A binder to this DUF1569 domain-containing protein, from an unclassified Aquirufa, must solve two chemical problems at once. The site offers exposed aromatic and aliphatic side chains, whose burial calls for a close fit, and beside them lie basic residues whose charges need water or a partner. Every structure and outcome here is computed, so the verdicts reflect predicted interfaces and no measured affinity.

The target sequence, possibly one domain of the protein, is: MINKLAIQLREMQELSEKWEHKNPCISAESVGWHLLHNLQVINGVIAGLAASDPSTYSPKASFTKWLILLTKKIPRGKAQAPKSAMPKQIHKAELDAALDRASLSILNLLNQSANQFFTHPMFGDLNTRLTKRFLWIHTEHHLKIVRDMLADHNPEITQ

The starting design, a 77-residue helical minibinder, is: NDLFEDPEATREYLEPLMREMVKQFAAAGGGSVELMKAMVRNLAKKMVDNDPEELEDVEEILEGPYDVEMAEYLAAQ

The predicted pose of the binder on its target:
Amino acid sequence: MINKLAIQLREMQELSEKWEHKNPCISAESVGWHLLHNLQVINGVIAGLAASDPSTYSPKASFTKWLILLTKKIPRGKAQAPKSAMPKQIHKAELDAALDRASLSILNLLNQSANQFFTHPMFGDLNTRLTKRFLWIHTEHHLKIVRDMLADHNPEITQ
Amino acid sequence: NDLFEDPEATREYLEPLMREMVKQFAAAGGGSVELMKAMVRNLAKKMVDNDPEELEDVEEILEGPYDVEMAEYLAAQ
Repeated sequence: MINKLAIQLREMQELSEKWEHKNPCISAESVGWHLLHNLQVINGVIAGLAASDPSTYSPKASFTKWLILLTKKIPRGKAQAPKSAMPKQIHKAELDAALDRASLSILNLLNQSANQFFTHPMFGDLNTRLTKRFLWIHTEHHLKIVRDMLADHNPEITQ
Repeated sequence: NDLFEDPEATREYLEPLMREMVKQFAAAGGGSVELMKAMVRNLAKKMVDNDPEELEDVEEILEGPYDVEMAEYLAAQ
């Protein structure tokens, strides 16, 4: 069975060829920024989960956690979002290294015990199962933005 | 743009959903956090179309003590 995150990683690998593409009507950031940001989240979250001590797991409930994790949707910011006001130069080598690392991270995540967790700033402690769910939601959010930035539907990009 | 990095976008997305949840909670007669969890569970079952793997995630998502500050907000609505 192919893991849902691994399918998303393959798409990120394909879209990385368009890493310099910009579409300011949709996002203040380039395609490469969205992909690298998301890969850094994947790699950092999985590293944190792998380092967790299961005996300290302490989940909490909140409306924000419920709505995001149940609806599987993160709304987009408006074009020219203030938190991204300063352009950040992205290098292809940095993006490629993050893609390679994410392949190993996702394999490591699939082999983690159910009792480990990642501490999310808003959601609190997410066990392995909910961490997989969060990473899928977060990755899909950025992939939707990138797909829209490339909206001419180039077959080499979308296949 | 990540919701977790943009508080204003997060509020705009969540506020109408929170208001609808509060209406459903009030229509059910109010009550404890456990009643609110039961309402959320029923809404989630509709969203996931009874997929067993998704239903297991729903129970995990609802786990844990509820934010007391949010419960007081709901009671004041």

Each trial applies swaps to the working design, the best binder so far, and is judged against it.

## Trial 1: V40A and I61L

The binder's Val40, in helix 2, packs against target Trp66, while its Ile61, in helix 3, sits among target Trp66, Leu69, Leu70, Leu130 and Arg133. With V40A and I61L, predicted affinity falls steeply, and no reliable pose emerges. Shrinking one side chain and moving the branch point of the other may spoil the fit around Trp66, though neither swap is isolated.

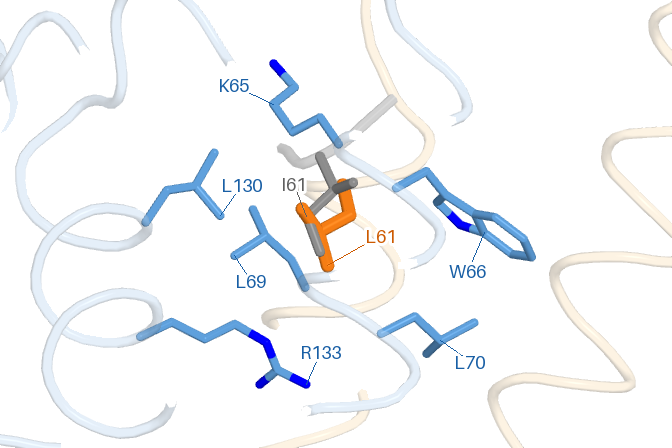
I61L near target Trp66, Leu69, Leu70 and Leu130, with the old side chain gray, the new one orange and target residues blue. Each close-up shows one of several predicted models, with close polar atoms joined by dashes; the description keeps to bonds found in a majority of the models.

## Trial 2: K37M, D57E and Y66H

Binder Lys37 rests on target Trp66, and binder Asp57 forms salt bridges with target Arg129 and Arg133. The binder's loop residue Tyr66 covers target Ala61, Ser62, Phe63 and Trp66. Predicted affinity holds about level, and the working design stays. Met37 and His66 both touch the tryptophan, and Glu57 keeps the salt bridges. Backbone hydrogen bonds to target Ala61 disappear, perhaps offset by new contacts such as a bridge from binder Glu60 to Arg129.

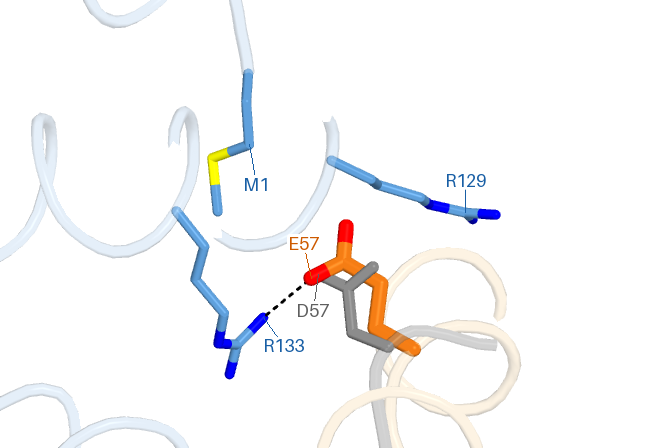
D57E beside target Arg129 and Arg133.

## Trial 3: K37R

Here only the binder's Lys37, which lies against target Trp66 from helix 2, is changed. The variant outperforms in silico and becomes the working design. Arg37 keeps that contact, and its flat guanidinium group may suit the indole ring better. Elsewhere, binder Thr10 and Val22 reach target Met122 and Phe63, respectively.

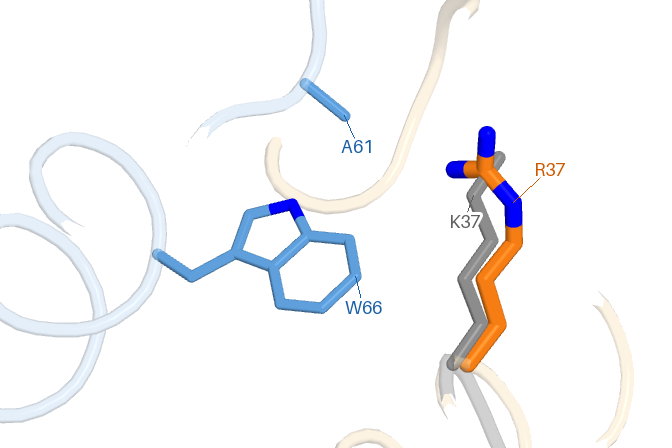
K37R with target Ala61 and Trp66.

## Trial 4: I61M

Binder Ile61 fills the hollow lined by target Trp66, Leu69, Leu70, Leu130 and Arg133, and shares a backbone hydrogen bond with Trp66. On the swap to methionine, predicted affinity falls. The hydrogen bond survives, but packing against Trp66 and Leu130 does not, and binder Arg37 also leaves the tryptophan. A flexible, unbranched chain probably fills this space less well.

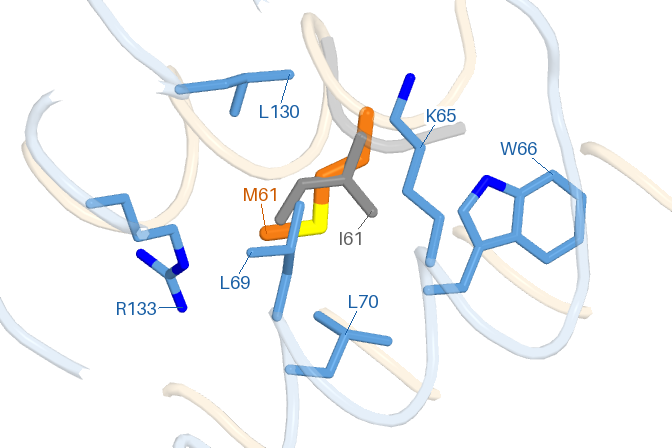
I61M among target Trp66, Leu69, Leu70 and Leu130.

## Trial 5: E53R

Glu53, in the binder's helix 3, only grazes target Arg129. The design carrying arginine here underperforms in silico. Arg53 finds no stable partner, and binder Met36, Arg37 and Glu56 lose packing contacts. Removing a negative charge near a basic patch is a plausible cause, even where direct contact is slight.

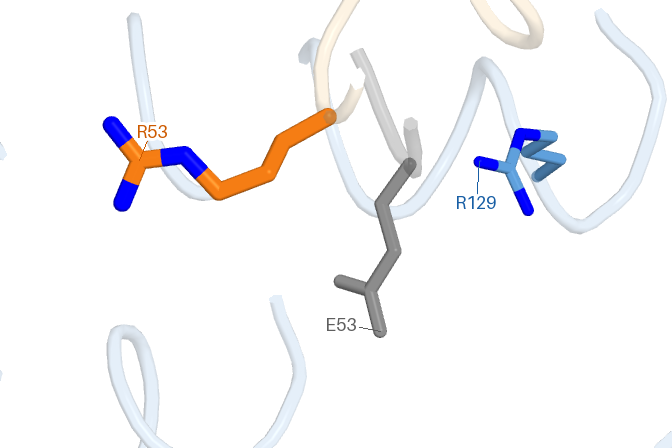
E53R near target Arg129.

## Trial 6: M21F and M70E

Binder Met21, in helix 1, touches target Phe63, and binder Met70, in helix 4, packs against target Ser62, Phe63 and Trp66. Predicted affinity barely moves, so neither swap is kept. Phe21 makes no lasting contact, while Glu70 gives up Trp66 but hydrogen-bonds to target Thr64 and the Phe63 backbone. Polar gains may balance the lost packing.

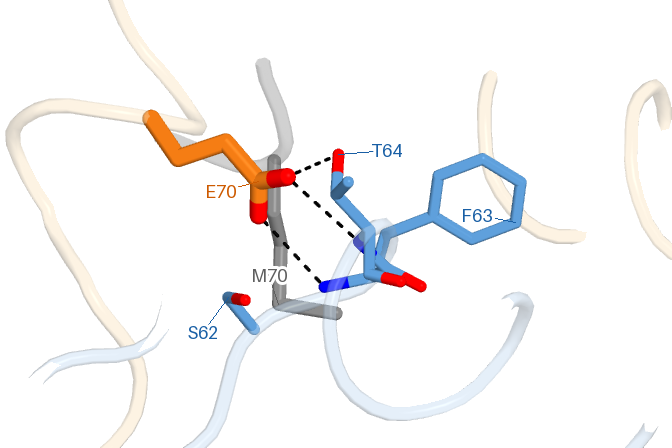
M70E by target Ser62, Phe63 and Thr64, with the old binder laid onto the new pose.

## Trial 7: E54D

In helix 3, binder Glu54 pairs with target Lys72 and Arg133. Shortening it to aspartate makes predicted affinity fall. Asp54 retains both salt bridges, so its own contacts do not explain the result. The shorter reach may shift the binder, whose Thr10 and Glu56 lose packing on target Met122 and Arg129.

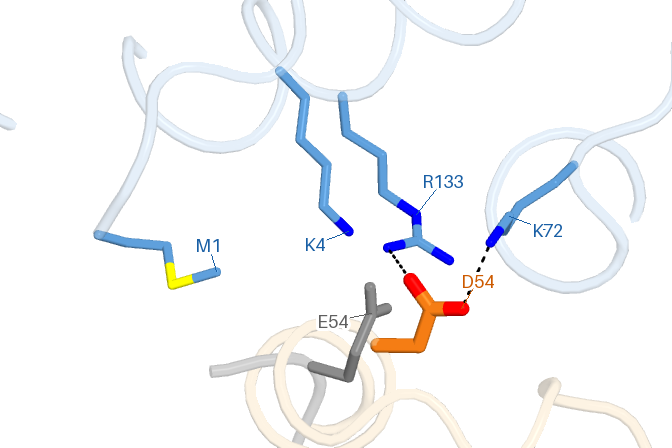
E54D with target Lys4, Lys72 and Arg133.

## Trial 8: D2S, E54W and D57W

Near the binder's N-terminus, Asp2 hydrogen-bonds to target His138, while binder Glu54 and Asp57 together engage target Lys72, Arg129 and Arg133. This variant underperforms badly in silico, with no dependable pose. Bulky, neutral tryptophans cannot replace those salt bridges, a likely cause, although the effect of D2S cannot be separated.

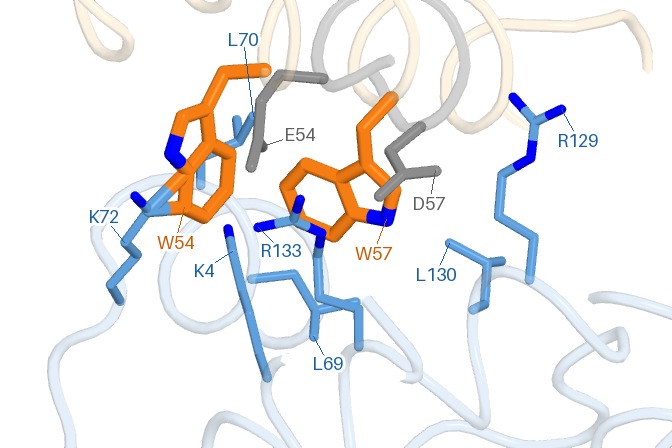
D57W and E54W near target Lys72, Arg129 and Arg133.

## Trial 9: E53F and P65V

Binder Glu53 brushes target Arg129, and the backbone of binder Pro65, in the loop after helix 3, hydrogen-bonds to that of target Ala61. Predicted affinity falls sharply, and the binder cannot be placed with confidence. The lost charge, a loop loosened by removing proline, or both could be responsible.

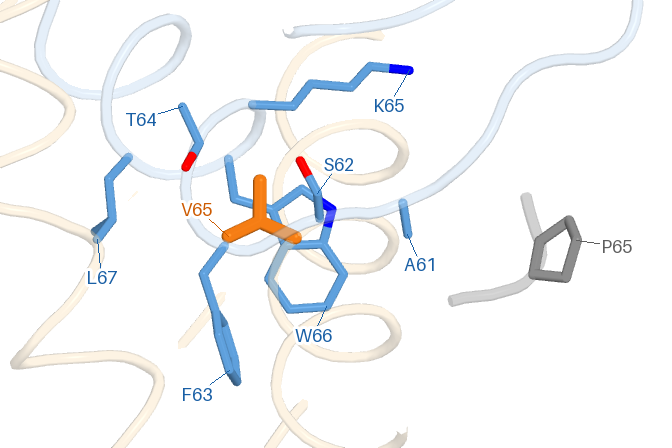
P65V by target Ala61, Ser62 and Phe63, with the variant laid onto the earlier design's pose.

## Trial 10: E53L

The binder's Glu53, at the fringe of target Arg129, now becomes leucine. A large fall in predicted affinity follows, leaving no trustworthy pose. Basic, aromatic and aliphatic replacements have all accompanied losses, which suggests that the acid matters through longer-range attraction or by stabilizing the binder itself.

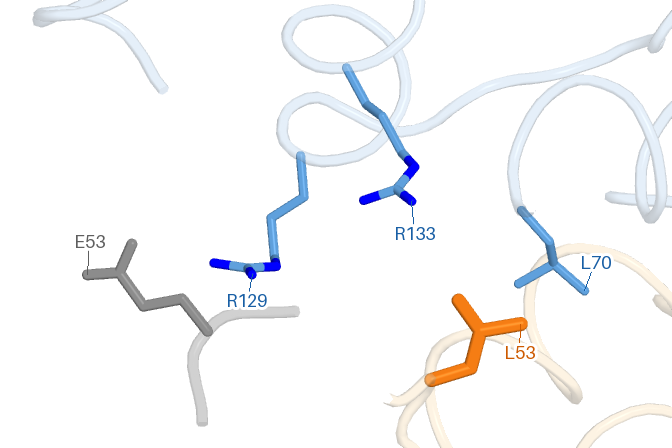
E53L near target Leu70, Arg129 and Arg133, with the variant superposed on the earlier design's pose.

## Trial 11: I61A

This swap trims binder Ile61, nestled among target Trp66, Leu69, Leu70, Leu130 and Arg133, to a methyl group. In silico the variant underperforms by a wide margin and yields no credible complex. Alanine presumably leaves a cavity, which agrees with the methionine result in pointing to a need for close packing.

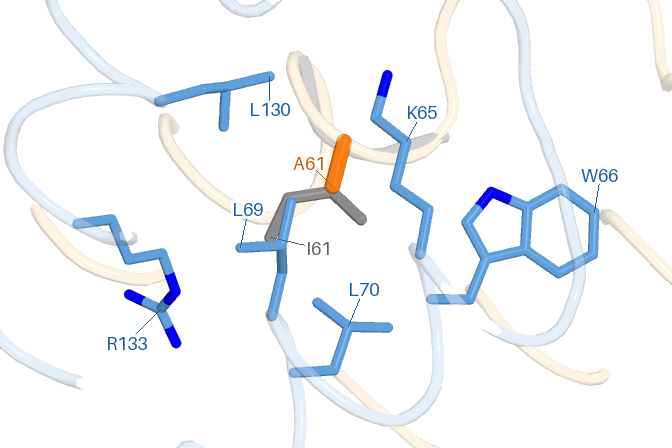
I61A among target Trp66, Leu69, Leu70 and Leu130.

## Trial 12: F4M, L17S and E60D

Binder Phe4, in the N-terminal loop, packs on target His120 and Phe134, and binder Leu17 skims target Leu67. The binder's Glu60 hydrogen-bonds to target Asn127 and touches Leu130. Predicted affinity is essentially unchanged, and the swaps are set aside. Met4 trades His120 for target Val41, Ser17 loses contact, and Asp60 adds a salt bridge to target Arg129. Gains and losses may cancel.

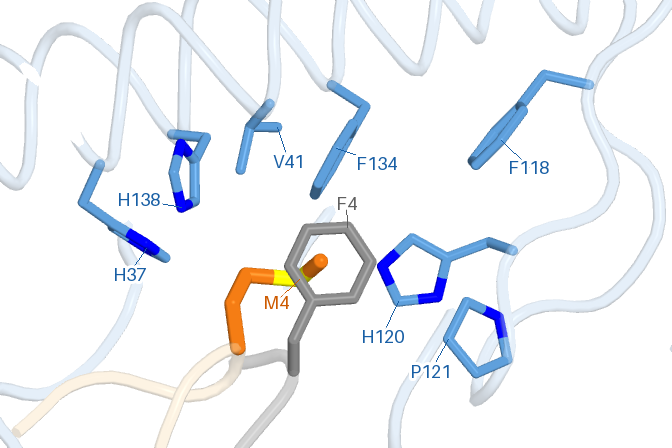
F4M with target Val41, His120 and Phe134.

## Trial 13: Y13A and V33F

Tyr13, in the binder's helix 1, lies on target Pro75, whereas binder Val33, in helix 2, has no steady partner. Predicted affinity rises, and both swaps enter the working design. Ala13 still meets Pro75, and Phe33 reaches target Ala61 and Trp66, as binder Tyr66 leaves the tryptophan. The new aromatic packing may help, but so might the smaller residue at position 13.

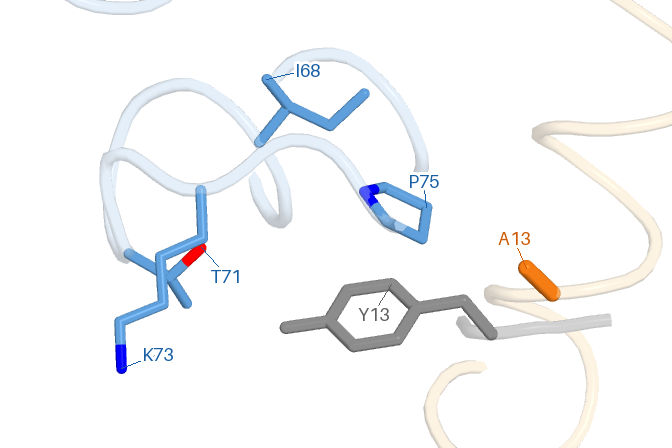
Y13A near target Ile68, Thr71 and Pro75.

## Trial 14: T10V, E60D and A71R

Binder Thr10 touches target Met122, binder Glu60 meets target Asn127 and Leu130, and Ala71, in the binder's helix 4, makes no regular contact. The combination outperforms in silico and is carried forward. Val10 offers Met122 a wholly nonpolar surface, Asp60 keeps its partners and again bridges to target Arg129, and Arg71 remains free. Binder Phe33 loses its target contacts. Since E60D also appeared in a neutral trial, the bridge alone may not explain the gain.

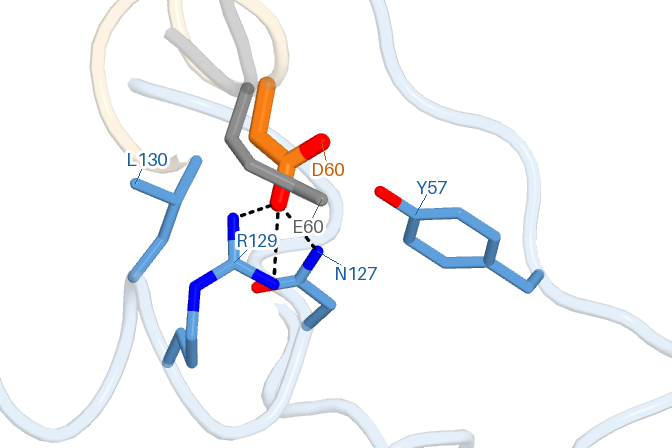
E60D beside target Asn127, Arg129 and Leu130.

## Trial 15: A26K and L35D

Neither Ala26, in the binder's helix 1, nor Leu35, in its helix 2, is in sustained contact with the target. With these positions charged, predicted affinity rises, and the variant becomes the working design. Lys26 and Asp35 also stay clear of the target, so contacts offer no explanation. An indirect effect on the binder's fold is possible.

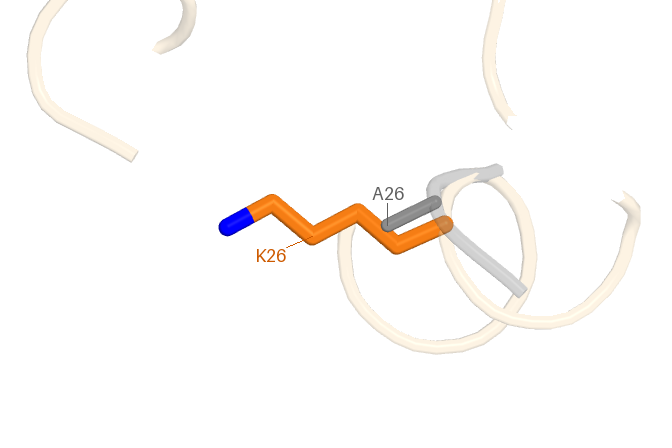
A26K, with no target residue close enough to be drawn.

## Trial 16: I61M and Y66W

Binder Ile61 still occupies its hollow between target Trp66, Leu69, Leu70, Leu130 and Arg133, and binder Tyr66 leans on target Trp66. Predicted affinity falls heavily, and the working design stands. Met61 again misses Leu130 and now also lacks the backbone hydrogen bond. The binder's new tryptophan lies against target Ala61 and Ser62, while binder Arg37 and Met70 lose target Trp66. I61M was unfavorable alone, and Y66W may compound it by disturbing the packing around that ring.

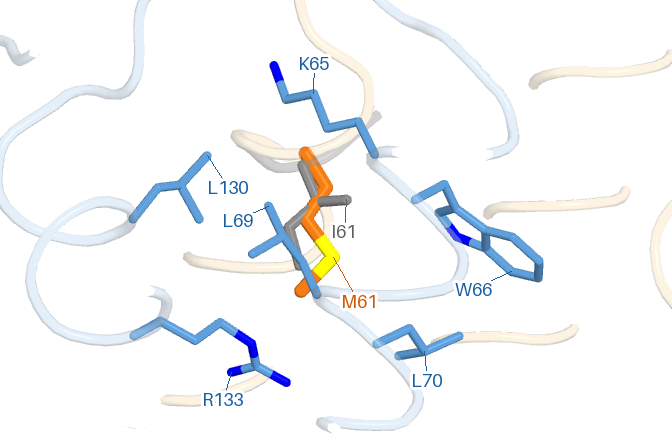
I61M with target Trp66, Leu69, Leu70, Leu130 and Arg133.

## What the target asks of a binder

The best design is that of trial 15, which carries T10V, Y13A, A26K, V33F, L35D, K37R, E60D and A71R. It far outperforms the start in silico, and its interface is predicted with confidence.

Its sequence is: NDLFEDPEAVREALEPLMREMVKQFKAAGGGSFEDMRAMVRNLAKKMVDNDPEELEDVEDILEGPYDVEMREYLAAQ

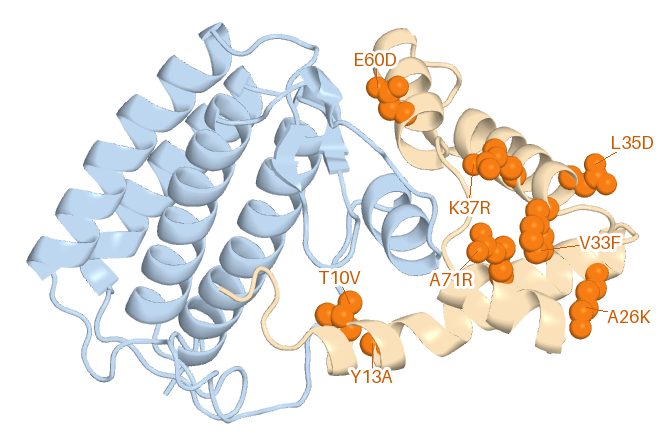
The final complex, with the target pale blue, the binder pale orange and side chains that differ from the start as orange spheres.

The predictions favor a closely fitted hydrophobic core beside an acidic helix 3. Isoleucine is preferred at binder position 61, against target Trp66, Leu69, Leu70 and Leu130. Binder Arg37, Val40 and Leu62 help enclose Trp66, with arginine favored over lysine at 37. Nonpolar side chains from helices 1, 2 and 4 surround target Phe63, and binder Phe4 covers the patch around target Phe134. The backbones of binder Pro65 and Asp67 hydrogen-bond to target Ala61.

Facing target Lys72, Arg129 and Arg133, the predictions favor glutamate at binder positions 53 and 54, with further acids at 56 and 57, and Asp60 beside target Asn127. Positions 4, 17, 21 and 70 appear more tolerant, though they were changed only in combinations. The changes to avoid are shrinking or reshaping Ile61, shortening Glu54, and replacing the acids of helix 3 with hydrophobic or basic residues, even where they hardly touch the target.